Client: The site I'm asking about features an arginine on a loop, beside a patch of aromatic rings. The target is an actinomycete 5-oxoprolinase subunit B family protein: PEATPDPVVLPVVFDGPDLAEVARLVGLAVPELVRALTAAELTVAFGGFAPGFGYLTGLLPELHVPRRATPRTRVPAGAVALAGEFAGVYPRASPGGWQLVGRTDAVLFDVQREPPALLRPGVPVRFREVS

My starting nanobody is: QVQLQESGGGLVQPGGSLRLSCAASGFTVSRAEMGWFRQAPGKEREFVAASSSFDGYINYADSVKGRFTISTDNAKNTVYLQMNSLNSGDTAVYYCAASPFPAQNPFDAKEWAYWGQGTQVTVSS

Here is the predicted structure of the unmutated complex.
């Protein structure tokens, strides 16, 4: 709540291949969806899946969408994605079935950094739209 | 302490049916991603079916689509696999699996945190 540190702000280009479908599923125009995503006050609930991946919670229920039935064979590093109540950012290329809404060039995991993971449990997170 | 206990395996004739059960303890199936995998002799463990409380995801391996149905009974904290039209290719040890997170790739056994001990299904020729 109020005493939390400043959020990690992730710059996101909202050009994901599933952005339009997510908008349709939640009943919003794409610009409205982007505003809703950037307005979301997210928190890293857990780490998992891959080093640097954080499961972000805090999306309004209206933005909860199902994952894809079949995962993509390859999701690029930096992909910003949604599944159910969670948002996340793929720290490296991997197979994945979450809905891809955008991409970030933020470095999620870097062994030269202390700590190496940007997204750690309890860290507040916001998306910021960039072009 | 998370535990998964499968039951319901056995010997069945081709074309027959079985229902496998997986009783969960240490977590609630209504707050988890549940799945079934199987392993035939000499083969790797392969995905069969998944059902997720996180986003309503349900999926099946192509080889079992239309024949198998995954379901849950939240009151009994149990997940089921109804297997119809069984054939010899379905002979395997069947494993119940669980994850506290929605998988990126549910076909990959490495994404599943908890496993049962398995139950043998044998389809006689």
């Amino acid at each position: 709540p109020e005493a939390t540190p400043d959020p990690v702000v992730l710059p996101v280009v909202f050009d994901g291949p599933d952005l339009a479908e997510v908008a349709r599923l939640v009943g919003l125009a794409v610009p409205e969806l982007v505003r809703a995503l950037t307005a979301a006050e997210l928190t890293v609930a857990f780490g998992g899946f891959a080093p640097g991946f954080g499961y972000l919670t805090g999306l309004l229920p209206e933005l909860h969408v199902p994952r894809r039935a079949t995962p993509r064979t390859r999701v690029p590093a930096g992909a910003v994605a949604l599944a159910g109540e969670f948002a996340g950012v793929y720290p490296r290329a991997s197979p994945g079935g979450w809905q891809l809404v955008g991409r970030t060039d933020a470095v999620l995991f870097d062994v030269q950094r202390e700590p190496p993971a940007l997204l750690r449990p309890g860290v507040p997170v916001r998306f910021r739209e960039v072009s | 302490q998370v535990q998964l206990q499968e039951s319901g395996g056995g010997l069945v004739q081709p074309g027959g049916s079985l229902r496998l059960s997986c009783a969960a303890s240490g977590f609630t199936v209504s707050r988890a991603e549940m799945g079934w995998f199987r392993q035939a002799p000499g083969k790797e463990r392969e995905f069969v079916a998944a059902s997720s409380s996180f986003d309503g995801y349900i999926n099946y391996a192509d080889s079992v689509k239309g024949r198998f149905t995954i379901s849950t009974d939240n009151a009994k904290n149990t997940v089921y696999l109804q297997m119809n039209s069984l054939n010899s290719g379905d002979t395997a040890v069947y494993y119940c699996a669980a994850s506290p997170f929605p998988a990126q790739n549910p076909f990959d056994a490495k994404e599943w945190a908890y496993w049962g001990q398995g139950t043998q299904v044998t389809v006689s020729s």

Consultant: That is target Arg67, numbering each chain sequentially rather than by an antibody scheme. Binder Glu33, Ser52 and Asp55 surround it, while CDR3 lies against the rings. Every structure and binding verdict here is computed, and none is measured.

Client: Binder Gln104 in CDR3 touches target Phe49, Tyr90 and Trp98, hydrogen-bonding to Tyr90 and Gly97. Does Q104K favour complex formation?

Consultant: It does, in the prediction, and becomes the baseline. Lysine lies against Phe53, Tyr90, Pro91 and Trp98, its backbone bonding to Tyr90. Its long hydrocarbon stem may suit these rings, though CDR2 contacts also shift.

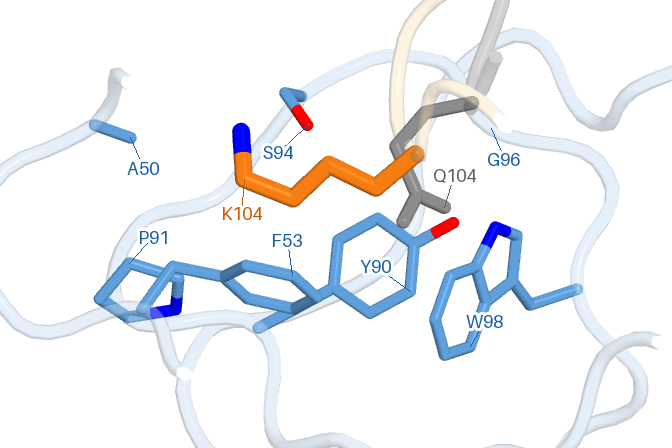
Q104K near target Phe53, Tyr90 and Trp98, with the old side chain gray, the new orange and the target blue. Here and below, any dashes link polar atoms that lie close in one sampled model; the text follows the consensus of the predictions, so the two can differ.

Client: Binder Tyr57 in CDR2 rests on target Arg67 and Pro71. What's the effect of Y57R?

Consultant: Strongly negative for predicted binding, with no reliable pose. A positive charge beside Arg67 is probably repelled.

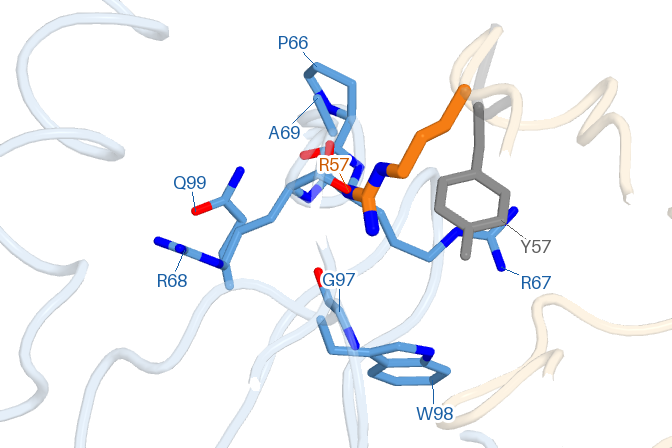
Y57R laid onto the earlier pose, near target Arg67 and Ala69.

Client: Would Y57F, at that same contact, be a step backward?

Consultant: No, a predicted step forward, and we keep it. Phenylalanine holds both Arg67 and Pro71, so the ring seems sufficient. The contacts don't explain why removing the hydroxyl helps.

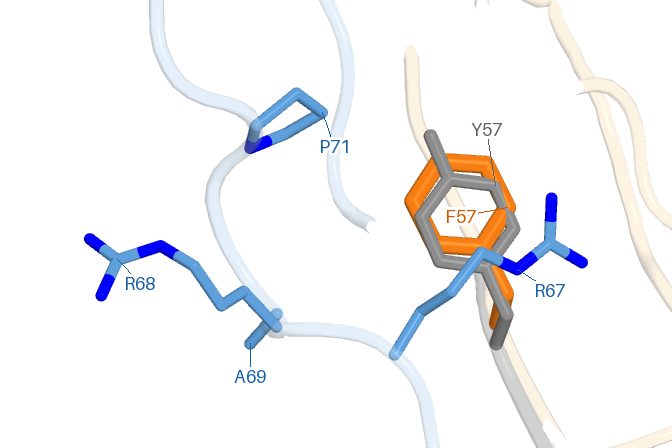
Y57F with target Arg67 and Pro71.

Client: Binder Ala103 bonds through its backbone to target Arg67 and Trp98, and Lys104 sits among the rings. Is binding lost with A103T plus K104V?

Consultant: No, the model shows a gain, and both enter the baseline. Threonine keeps the backbone bonds, while valine meets Phe49, Phe53, Tyr90 and Trp98. A nonpolar group plausibly suits that patch, but neither change can take the credit alone.

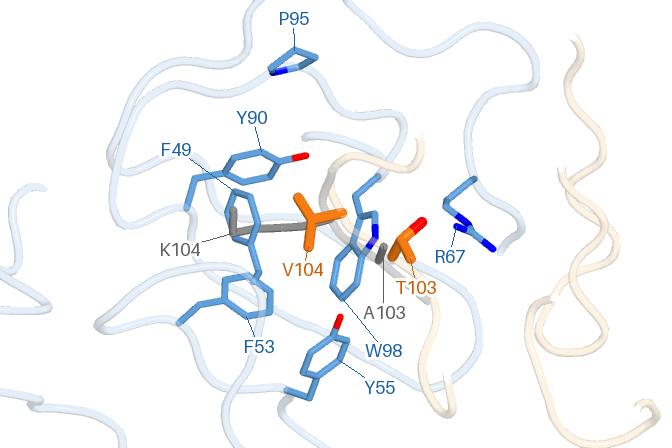
A103T and K104V amid target Phe49, Arg67, Tyr90 and Trp98.

Client: Further along CDR3, Asn105 touches target Pro95 and Phe107 touches Pro71. Is the complex favoured by N105S with F107L?

Consultant: Heavily disfavoured, by prediction. Serine bonds to the Pro95 backbone, but leucine finds no lasting contact. Losing a ring against proline may be the cost, though either change could be responsible.

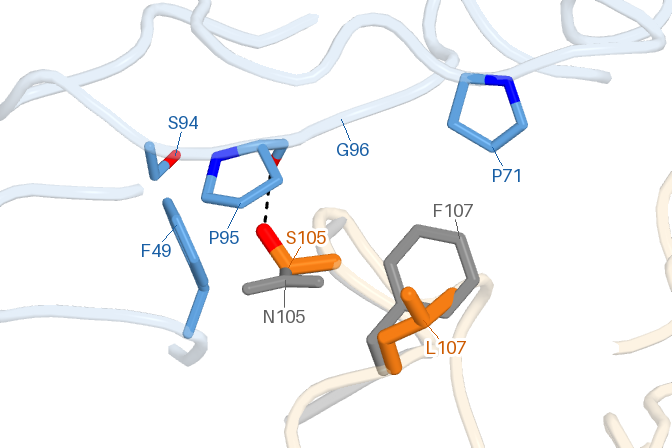
N105S and F107L near target Pro71 and Pro95.

Client: Binder Ser52 in CDR2 hydrogen-bonds to target Arg67. How would you sum up S52L?

Consultant: Very negative, as modelled. Leucine touches Arg67 but cannot hydrogen-bond through its side chain, and binder Phe57 leaves Pro71. The spot appears to need something small and polar.

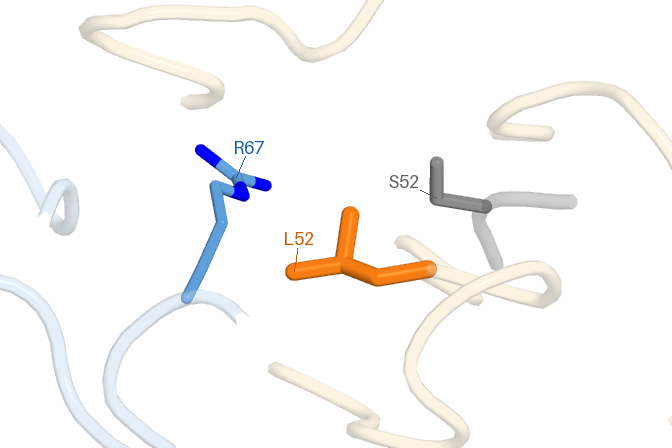
S52L beside target Arg67.

Client: Binder Thr103 has those backbone bonds to Arg67 and Trp98. Would T103P set us back?

Consultant: Yes, predicted binding worsens sharply, and no dependable pose emerges. Proline restricts the backbone, which may strain this part of CDR3.

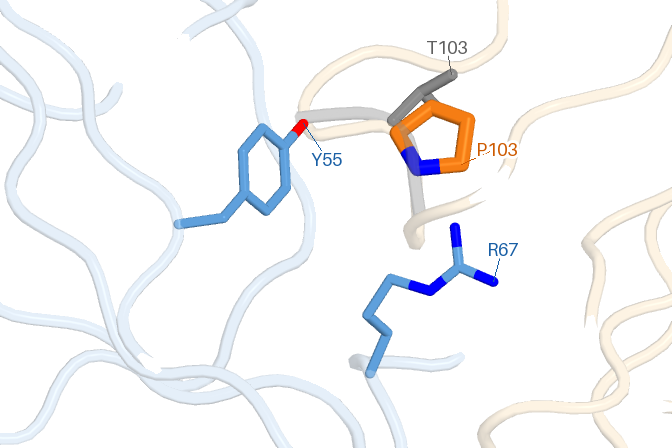
T103P near target Tyr55 and Arg67.

Client: Binder Asp55 in CDR2 touches target Pro66, forms a salt bridge with Arg67 and bonds to its backbone. Do we lose binding with D55T?

Consultant: Yes, computed binding falls steeply, leaving the placement uncertain. Threonine is uncharged, so the missing salt bridge is the likely cause.

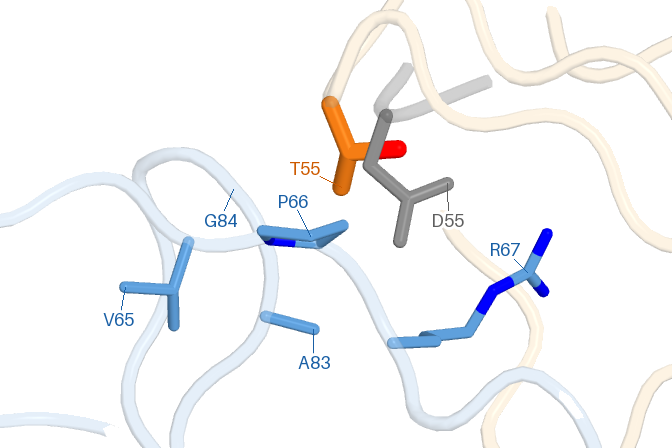
D55T near target Pro66 and Arg67.

Client: Binder Val104 touches target Phe49, Phe53, Tyr90 and Trp98. Is formation favoured or disfavoured by V104A?

Consultant: Neither; the prediction hardly moves, so valine stays. Alanine keeps Phe53 and Tyr90 and adds a backbone bond to Tyr90. Valine's extra bulk seems dispensable, perhaps because neighbouring residues pick up contacts.

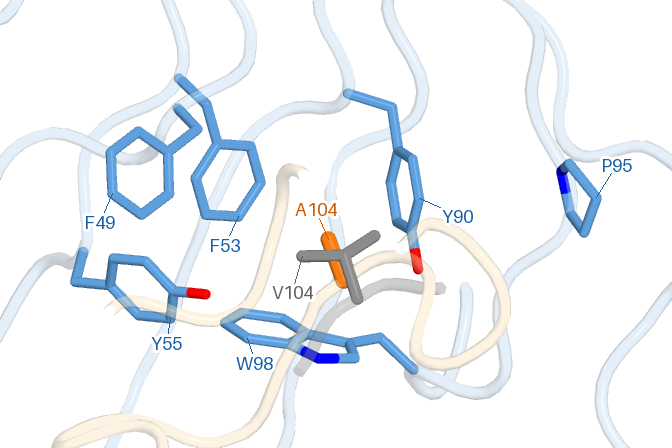
V104A among target Phe49, Phe53, Tyr90 and Trp98.

Client: Back to Ser52 and its hydrogen bond with target Arg67. What does S52V do?

Consultant: The predicted effect is deeply negative. Valine only grazes Arg67, and binder Asp55 packs less against it. Since this smaller nonpolar residue fares badly too, the hydroxyl probably matters.

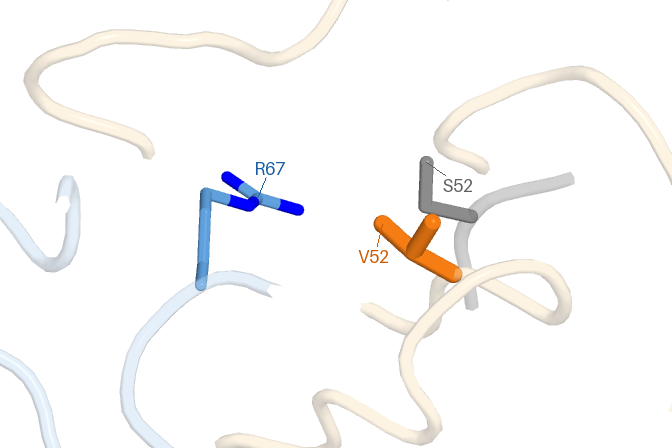
S52V beside target Arg67.

Client: Binder Phe101 in CDR3 leans on target Phe46 and Tyr55. Is F101L a step backward?

Consultant: No, the model has it moving forward, and it joins the baseline. Leucine keeps both partners and also reaches Phe86. A flexible, branched chain may fit between these rings better than another ring does.

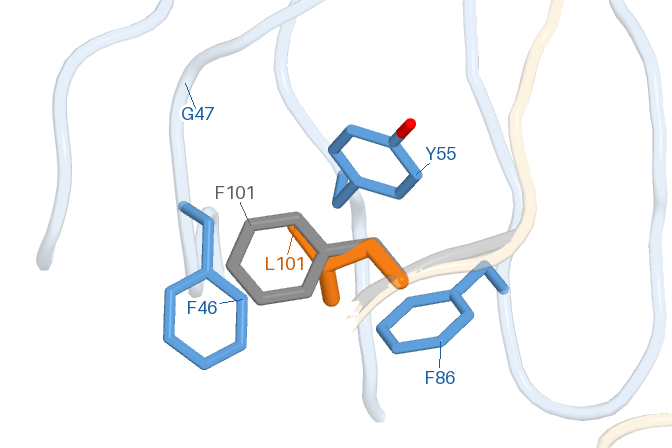
F101L with target Phe46, Tyr55 and Phe86.

Client: Leu101 now meets those rings, and binder Pro102 touches target Tyr55 and Phe86, its backbone bonding to Tyr55. Is binding lost with L101Q and P102D?

Consultant: Yes, expected binding drops severely, without a trustworthy pose. Burying polar and charged groups against this oily surface is probably costly, though I can't divide the blame.

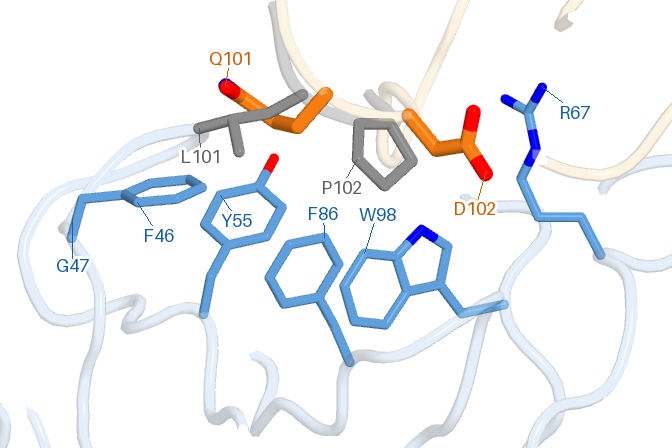
L101Q and P102D near target Phe46, Tyr55 and Phe86.

Client: Binder Ser52 bonds to target Arg67, and Phe57 covers Arg67 and Pro71. Does S52Q with F57E favour the complex?

Consultant: It is strongly disfavoured in the model, which settles on no clear pose. Glutamate might have suited arginine, but the ring is gone and glutamine may crowd the site. Either could dominate.

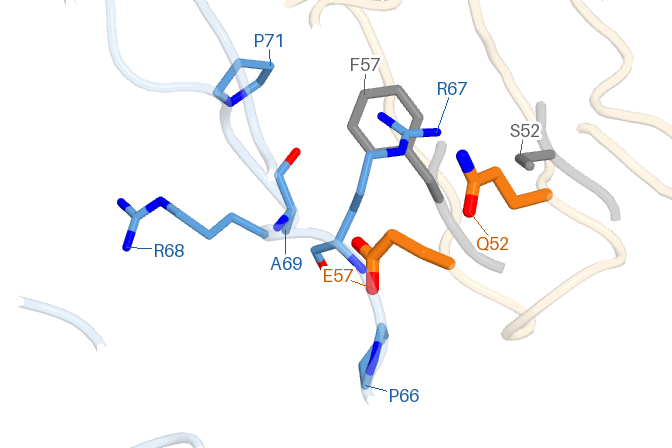
S52Q and F57E near target Arg67 and Pro71.

Client: Binder Lys110 in CDR3 has no lasting target contact. What's the effect of K110G?

Consultant: Neutral, by prediction, so lysine stays. Glycine makes no stable contact either, which likely explains the indifference.

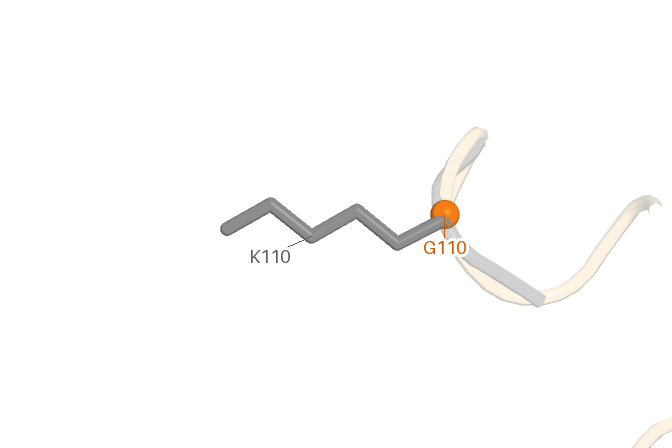
K110G, with no target residue close enough to draw.

Client: Returning to Thr103 and its backbone bonds to target Arg67 and Trp98, would T103Y be a setback?

Consultant: Yes, a large predicted one. Tyrosine reaches Arg67, Ala83, Gly84, Phe86 and Trp98, but the pose shifts. Its backbone bond to Arg67 disappears, as does binder Asp55's bond to the Arg67 backbone. The bulk seems to disturb the arginine's surroundings.

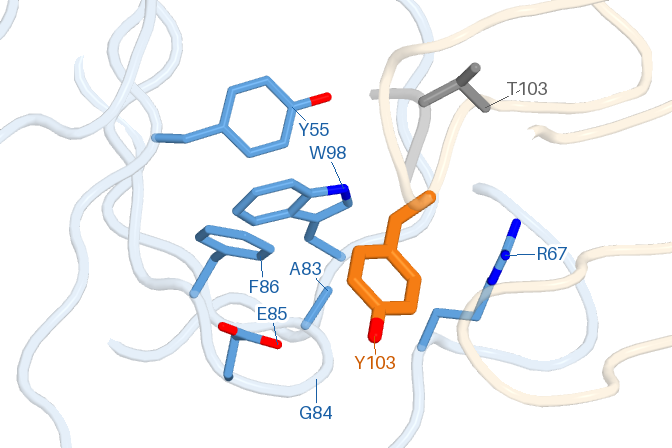
T103Y among target Arg67, Gly84, Phe86 and Trp98.

Client: Binder Phe57 rests on target Arg67 and Pro71, and Thr103 bonds to Arg67 and Trp98. Is binding lost with F57Y plus T103P?

Consultant: Yes, modelled binding declines greatly. Tyrosine trades Pro71 for Arg68 and Ala69. Proline retains the backbone bonds here, so their loss isn't the explanation. Each residue also fared worse in a separate comparison, so both may contribute.

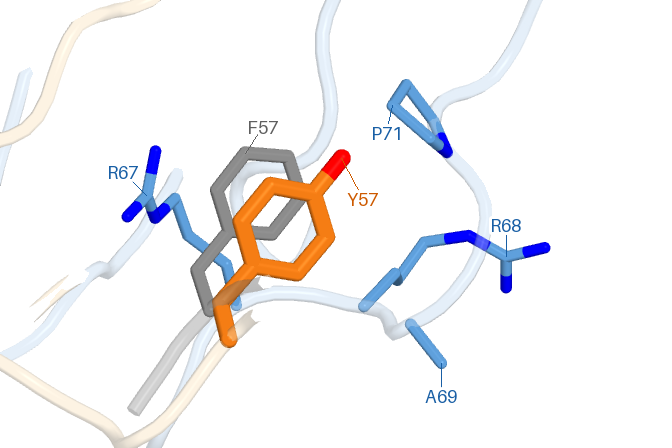
F57Y near target Arg67, Arg68, Ala69 and Pro71.

Client: Which design comes out best overall?

Consultant: The one carrying Y57F, F101L, A103T and Q104V. It is predicted to bind far better than the start, with a confidently modelled interface: QVQLQESGGGLVQPGGSLRLSCAASGFTVSRAEMGWFRQAPGKEREFVAASSSFDGFINYADSVKGRFTISTDNAKNTVYLQMNSLNSGDTAVYYCAASPLPTVNPFDAKEWAYWGQGTQVTVSS

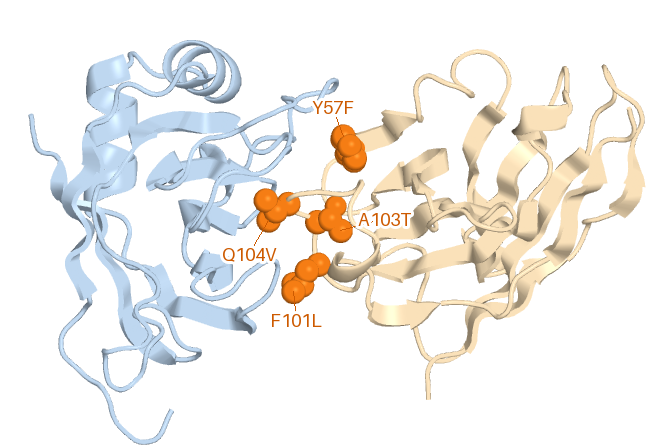
The final complex, target pale blue and binder pale orange, with side chains that differ from the start as orange spheres.

Client: So what does this target want from a binder?

Consultant: The predictions favour surrounding target Arg67 with acidic Asp55, small polar Ser52 and a phenylalanine at binder position 57 that also reaches Pro71. Glu33 adds a salt bridge, though it is never varied.

Against the target's rings, they favour nonpolar Leu101 and Pro102, then a compact residue such as threonine at 103, bonding through its backbone. Valine and alanine serve about equally at 104. Asn105 and Phe107 are best kept near the target's prolines, on evidence from a paired change only.

They argue against nonpolar side chains at 52, removing the charge at 55, arginine at 57, polar replacements at 101 and 102 together, and proline or a bulky ring at 103.